Shaping a minibinder for an archaeal bifunctional nuclease family protein

The binder covers a surface rich in aromatic side chains, spanning a tyrosine-bearing loop, several strands and a helical stretch near the C terminus. That surface belongs to a bifunctional nuclease family protein from Archaea.

Target sequence: MIESGNVRVNVHGVYLVKTPYGQSPVVVLADSRGRLLPVFIGIAEAASIQVALSKVKPERPGTHDLMVTVFSESSVRVEKVVVIDIKDGIYIGRLHIKVNGTEKVIDARPSDCIAIALRVDAPIFVKEEVMSRYSVTEEYFSKFYTNIENLELG

Starting binder, 77 residues: EEEEEDEEEEEEERNARFPQQLATVFKRSALREIKELGPEAKDEAKKKLKEAYENIDDDNFKEFVDEVEESIDKALQ

This is the structural model for those sequences.
């Protein structure tokens, strides 16, 4: 679903890419057209996203669980998250919240945006400009397949 | 067939940009290793880069290899 220059996406999966310098986690976002947007993130953020995807409540709340609790206790509603741009290989995200009817937009890492969105079931979007310029096909992404070690390789 | 041809061309253009993201990951990982082990790790990091370049079957990655190598050379200066 496209909404005013935004493309609705889901989390295709979280993967570990083996590099000569170690493993690098990646979260892959997918739209209804089959376009894949790989977003390299940190290991702690990848673990948080994976926990949210599992829908299993952890014994201790993590940082993103705490943030969601603070939003709930402060009557803050998460409306959506949007991956809006990429600069020097780094994606930029925006967290859209509503506080007492007033919309606020917070710049944040896409990994944090995704982790929060999954926990509160908020929609995740990517700007069409970003998706059209930086997405890859599943066929192309699979060329790196042998270097990927993960539970949900698609 | 015009729409199919245009879509294929767009896919090739998008796919050509993924090597830049991968090179950024290589750069950050190499610099992190050098920061932890010191400047003597630079030669090994460049060797790993060359081996990764030779094993990655993607010609678009070549244009970013020099950028990563330059970043390795300048590390800790």
């Amino acid at each position: 679903m496209i909404e005013s220059g935004n493309v609705r996406v889901n989390v295709h999966g979280v993967y570990l890419v083996k590099t000569p310098y170690g493993q690098s986690p990646v979260v892959v976002l997918a739209d209804s057209r089959g376009r894949l947007l790989p977003v390299f993130i940190g290991i702690a953020e990848a673990a948080s996203i994976q926990v949210a995807l599992s829908k299993v409540k952890p014994e201790r709340p993590g940082t993103h669980d705490l943030m969601v609790t603070v939003f709930s206790e402060s009557s803050v509603r998460v409306e959506k998250v949007v991956v809006i741009d990429i600069k020097d290989g780094i994606y930029i995200g925006r967290l859209h919240i509503k506080v007492n009817g007033t919309e606020k937009v917070i710049d944040a890492r896409p990994s944090d945006c995704i982790a929060i969105a999954l926990r509160v079931d908020a929609p995740i979007f990517v700007k069409e400009e970003v998706m059209s310029r930086y997405s890859v096909t599943e066929e192309y992404f699979s060329k790196f397949y042998t270097n990927i070690e993960n539970l949900e390789l698609g | 067939e015009e729409e199919e041809e245009d879509e294929e061309e767009e896919e090739e253009e998008r796919n050509a940009r993924f090597p830049q993201q991968l090179a950024t990951v290589f750069k950050r990982s190499a610099l992190r290793e050098i920061k932890e082990l010191g400047p003597e790790a630079k030669d090994e990091a460049k060797k790993k880069l060359k081996e990764a370049y030779e094993n990655i079957d993607d010609d678009n990655f070549k244009e970013f290899v020099d950028e990563v190598e330059e970043s390795i050379d300048k590390a800790l200066q």

All structures here are computed, and each change in binding reflects a model's judgment of the interface rather than a measurement.

At the outset, the binder's first helix sets Phe18 among the target's Pro38, Phe40, Phe141 and Phe144, and Phe26 against the target loop of Thr19, Pro20 and Tyr21. Its second helix also meets that loop. Each step mutates the working design, meaning the best binder so far.

Step 1 makes Arg14→Gln and Lys48→Leu, and against the starting design it likely loses on binding. Arg14 hydrogen-bonds to the target's Ser135, while Lys48 lies against its Pro20 and Tyr21. The variant cannot be placed reliably, so lost hydrogen bonds are only a possible cause. Neither mutation is kept.

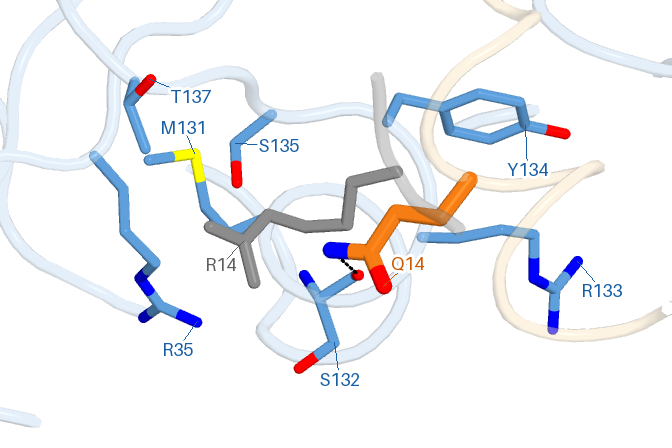
Arg14→Gln near the target's Arg133 and Ser135, with the old side chain gray, the new one orange and target residues blue. These views use one predicted model apiece and draw its polar contacts as dashes; only those that persist from model to model count as bonds in the text.

In the presence of Val25→Tyr and Glu33→Gln, step 2, predicted binding is diminished. Val25 rests on the target's Phe40, and Glu33 only grazes its Tyr21. Tyrosine may be too bulky here, but there is no dependable model of the complex to check. Both are dropped.

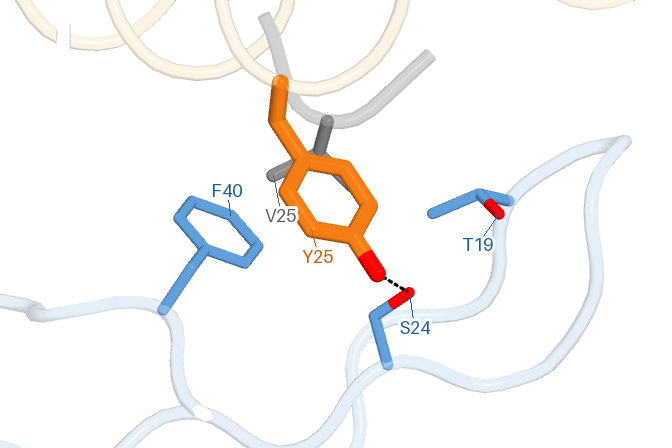
Val25→Tyr beside the target's Thr19, Ser24 and Phe40.

Once step 3 introduces Gln21→His and Ala45→Leu, the binder is expected to hold more loosely. Gln21 hydrogen-bonds to the target's Tyr91, and the backbone of Ala45 to its Tyr21. Either bond might be disturbed, though the variant's position is uncertain. The starting design stays.

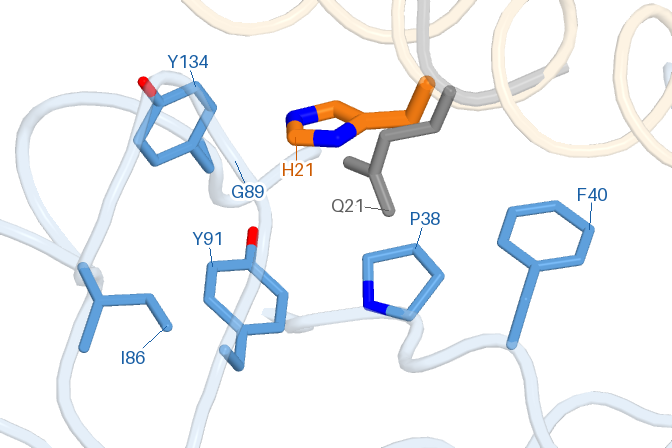
Gln21→His near the target's Phe40 and Tyr91.

Step 4, Glu11→Ile with Phe26→Val, likely wins on binding. Ile11 touches the target's Thr137 as glutamate did, and Val26 keeps phenylalanine's partners on the target loop. Binder Ala45 now also nestles against the target's Tyr21, but such similar contacts hardly explain the gain. Both mutations enter the working design.

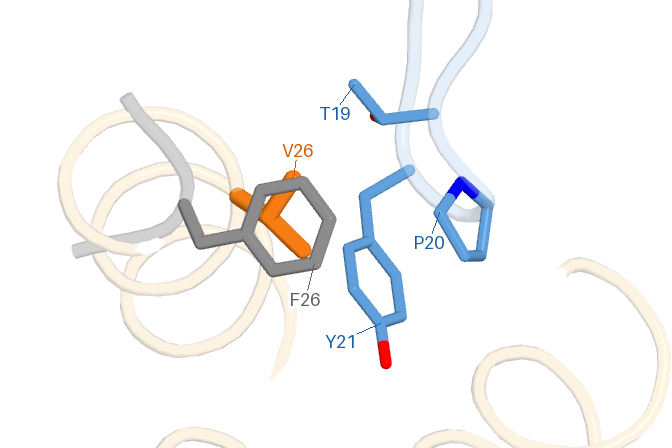
Phe26→Val at the target's Thr19, Pro20 and Tyr21.

With Asn15→Gln, Arg17→Phe and Val26→Ile in step 5, modelled binding appears enhanced. Position 17 gives up a hydrogen bond to the backbone of the target's Arg133, keeps its contact with Tyr134 and adds Gly89 and Tyr91. A neutral ring plausibly suits these tyrosines. Gln15 loses a bond to the backbone of target Thr137, and Ile26 leaves target Pro20. All three carry forward, with the credit unresolved.

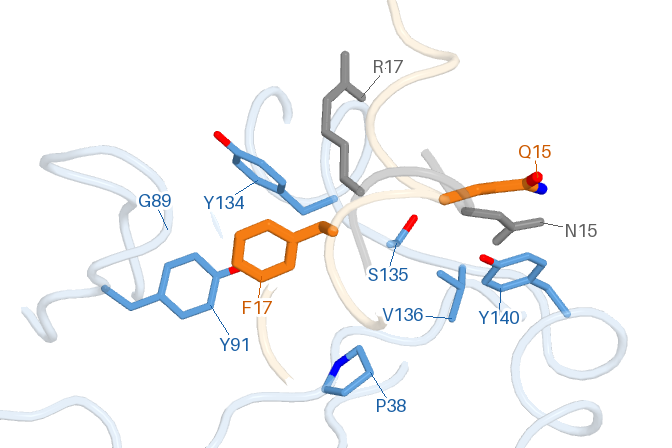
Arg17→Phe and Asn15→Gln among the target's Tyr91, Tyr134 and Tyr140.

After step 6 makes Val25→Leu and Ala52→Tyr, the binder is predicted to grip more tightly. Leu25 stays on the target's Phe40. In the second helix, Ala52 reached only the target's Pro20, whereas tyrosine spreads over its Lys18, Thr19, Pro20 and Asn147 and hydrogen-bonds to the Lys18 backbone. A ring with a polar tip may satisfy both the loop's nonpolar surface and its neighbouring backbone. Both are retained.

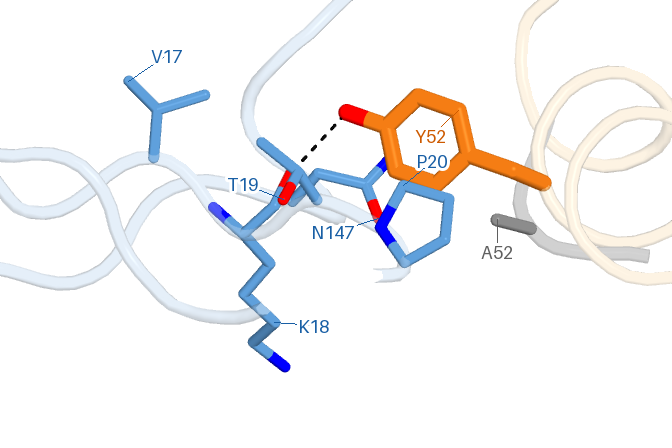
Ala52→Tyr beside the target's Lys18, Pro20 and Asn147.

Against the working design, step 7, Glu9→Gly with Ser29→Gln, likely comes out ahead. Position 9 has no lasting target contact either way. Ser29 touched only the target's Tyr21, while the longer glutamine also hydrogen-bonds to its Thr19, a plausible source of the gain. The binder shifts, bringing Leu25 against target Thr19 and Ser24. Both mutations stay.

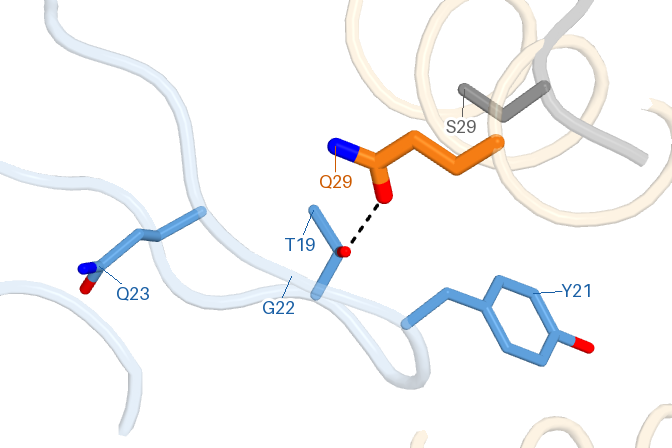
Ser29→Gln near the target's Thr19 and Tyr21.

In the presence of Phe17→Trp and Tyr52→Met, step 8, computed binding appears weaker. Trp17 trades the target's Gly89 for its Tyr140. Met52 keeps target Pro20 and Asn147 but loses Lys18 and Thr19, and it has no hydroxyl to bond with the backbone. The pair is discarded.

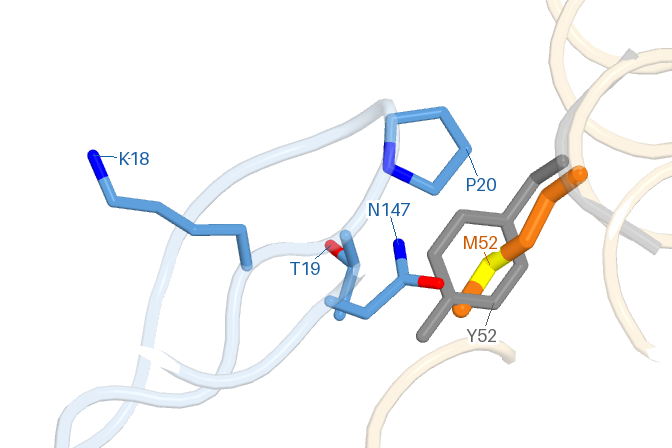
Tyr52→Met beside the target's Lys18, Thr19 and Pro20.

Once step 9 brings in Leu25→Val, Ile56→Gln and Asn60→Tyr, the binder is expected to bind about as before. Val25 holds the target's Phe40 but releases its Thr19 and Ser24. Gln56 remains on target Phe144, and Tyr60 leans on target Tyr140, which asparagine only brushed. The effects may be small or may cancel, and the working design is unchanged.

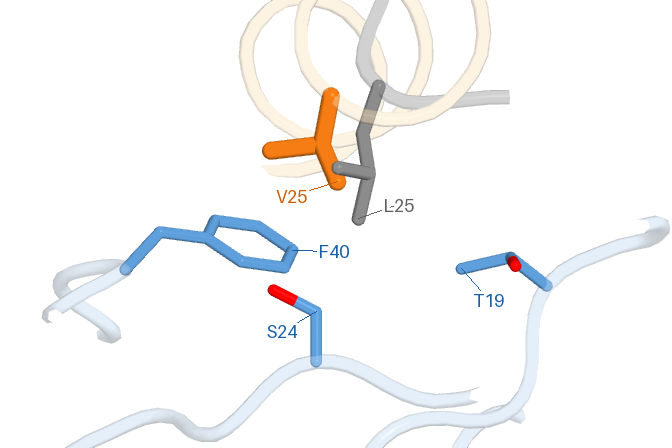
Leu25→Val with the target's Thr19, Ser24 and Phe40.

Step 10, Ala45→Glu with Ile56→Thr, likely loses by a wide margin. Ala45 sat snugly against the target's Tyr21 and bonded through its backbone, whereas glutamate offers only a side-chain hydrogen bond. Thr56 still meets target Phe144, with less nonpolar surface. The binder shifts, and Leu25 and Ile26 leave target Thr19, suggesting a poorer fit on the loop. Neither is kept.

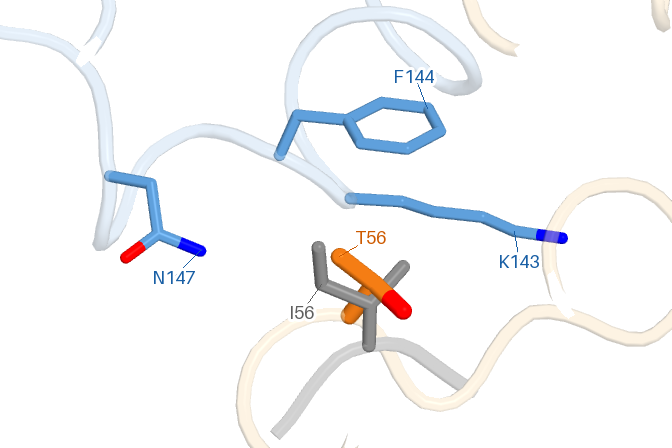
Ile56→Thr near the target's Lys143 and Phe144.

With Leu25→Lys, Lys48→Gln and Tyr52→Leu in step 11, predicted binding is greatly diminished. Lys25 puts a charge beside the target's nonpolar Phe40, and position 48 moves from target Tyr21 to Pro20. Leu52 loses the bond to target Lys18 and scarcely reaches the surface. Any of these could contribute, and all are dropped.

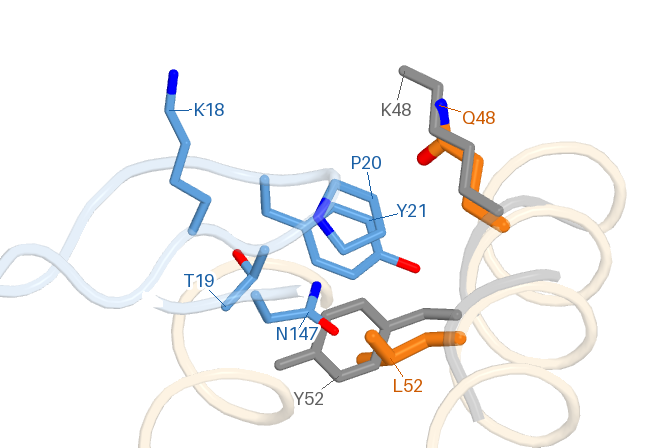
Tyr52→Leu and Lys48→Gln at the target's Lys18, Pro20 and Tyr21.

After step 12 makes Leu25→Ser, Tyr52→Ile and Asp58→Val, the binder is predicted to hold far more loosely. No trustworthy arrangement emerges, so we reason from the old contacts. Serine offers little to the target's Phe40, isoleucine cannot replace tyrosine's hydrogen bond, and valine forfeits Asp58's hydrogen bond to target Tyr140 and salt bridge with target Lys143. None carries forward.

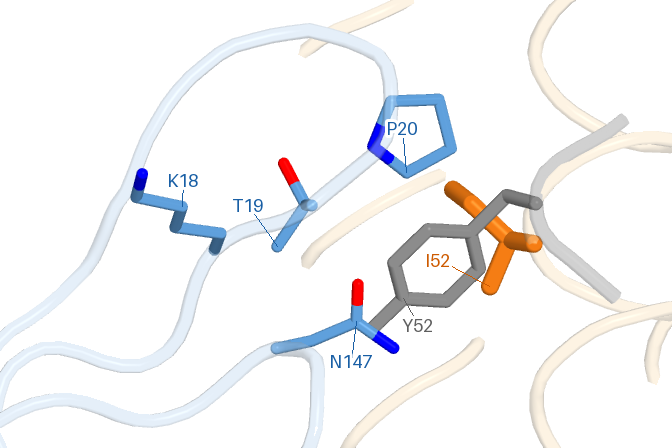
Tyr52→Ile, overlaid on the working design's pose, near the target's Lys18 and Pro20.

Step 13, Asp6→Phe with Asn60→Ser, likely ties with the working design. Position 6 makes no consistent contact, and position 60 merely skims the target's Tyr140 before and after. Both seem peripheral, and neither change is taken up.

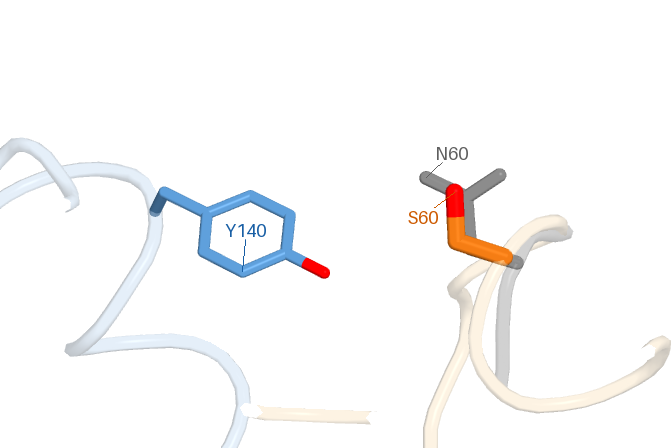
Asn60→Ser beside the target's Tyr140.

In the presence of Arg14→Ser, Leu22→Gln and Gln29→Tyr, step 14, modelled binding falls sharply. The old side chains bond to the backbone of the target's Ser132, cover its Phe144 and bond to its Thr19, respectively. The variant finds no reliable placement, so we cannot tell which change matters most. The working design stands.

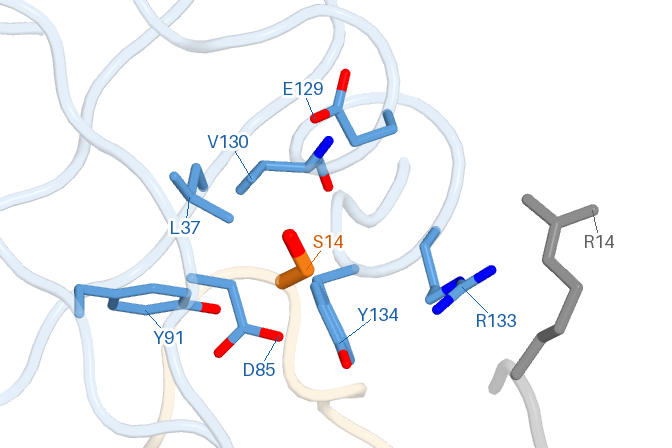
Arg14→Ser, overlaid on the working design's pose, near the target's Arg133 and Tyr134.

Once step 15 introduces Gln29→Asn and Glu33→Pro, the binder is expected to bind much more weakly. The shorter asparagine keeps the target's Tyr21 but misses its Thr19. Pro33 loses glutamate's contact with that tyrosine and may distort the first helix. The binder shifts, and both mutations are set aside.

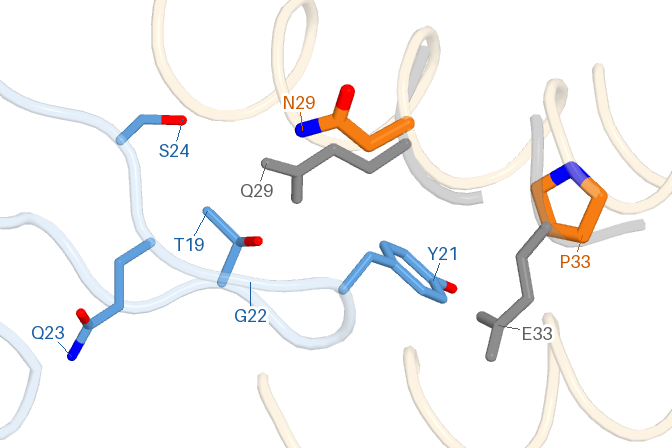
Gln29→Asn and Glu33→Pro by the target's Thr19 and Tyr21.

Step 16, combining Pro19→Leu, Leu25→Val and Lys48→Leu, likely wins on binding. Binder position 19 moves from the target's Tyr140 to its Phe144, and removing proline may also steady the helix. Val25 keeps only target Phe40, which binder Leu22 now joins, and Leu48 stays on target Tyr21. Val25 appeared earlier in a tie and Leu48 in a loss, which points toward Leu19 without isolating it. All three are kept.

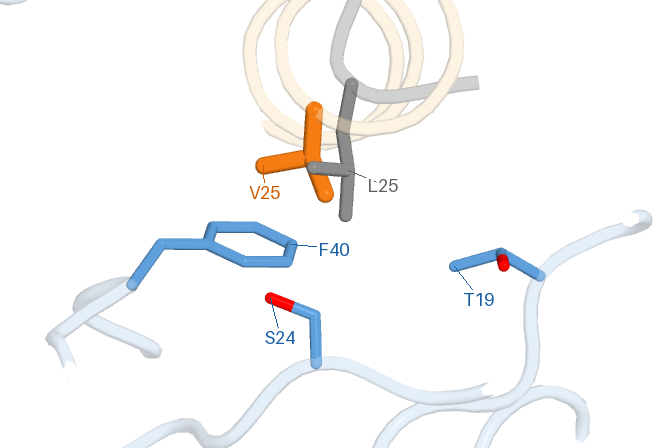
Leu25→Val against the target's Phe40, with its Thr19 and Ser24 nearby.

This is the best design overall, predicted to bind far better than the start: EEEEEDEEGEIEERQAFFLQQLATVIKRQALREIKELGPEAKDEAKKLLKEYYENIDDDNFKEFVDEVEESIDKALQ

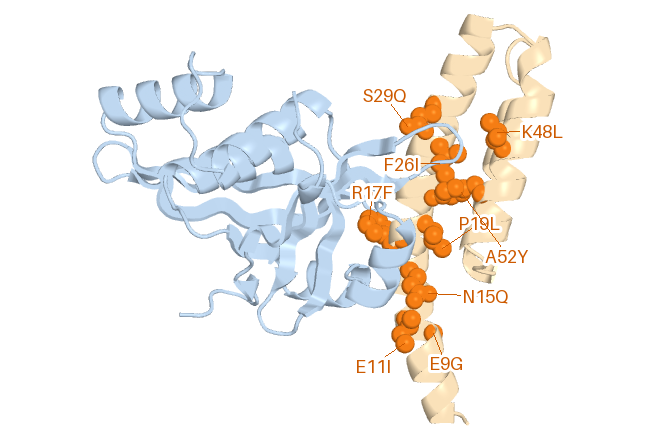
The whole complex, with the target pale blue, the binder pale orange and side chains that differ from the start as orange spheres.

What does this target want? Mutations always came in groups, so each preference is an inference. The predictions favor a nonpolar face on the binder: Phe17 against the target's Tyr91 and Tyr134, and the unvaried Phe18 with aliphatic residues at 19, 22, 25 and 56 over its Phe40 and Phe144. Valine or leucine serves at 25. Around the target loop they favor side chains that both pack and hydrogen-bond, with Gln29 reaching target Thr19 and Tyr52 the backbone of target Lys18, while Ile26, a small Ala45 and Leu48 surround target Tyr21. Binder Arg14 and Asp58 add hydrogen bonds along the target's C-terminal stretch.

The predictions disfavor variants that put a charged, small polar or bulky aromatic residue at 25, enlarge 45, replace Arg14, Gln29 or Tyr52, or bring proline into the first helix at 33.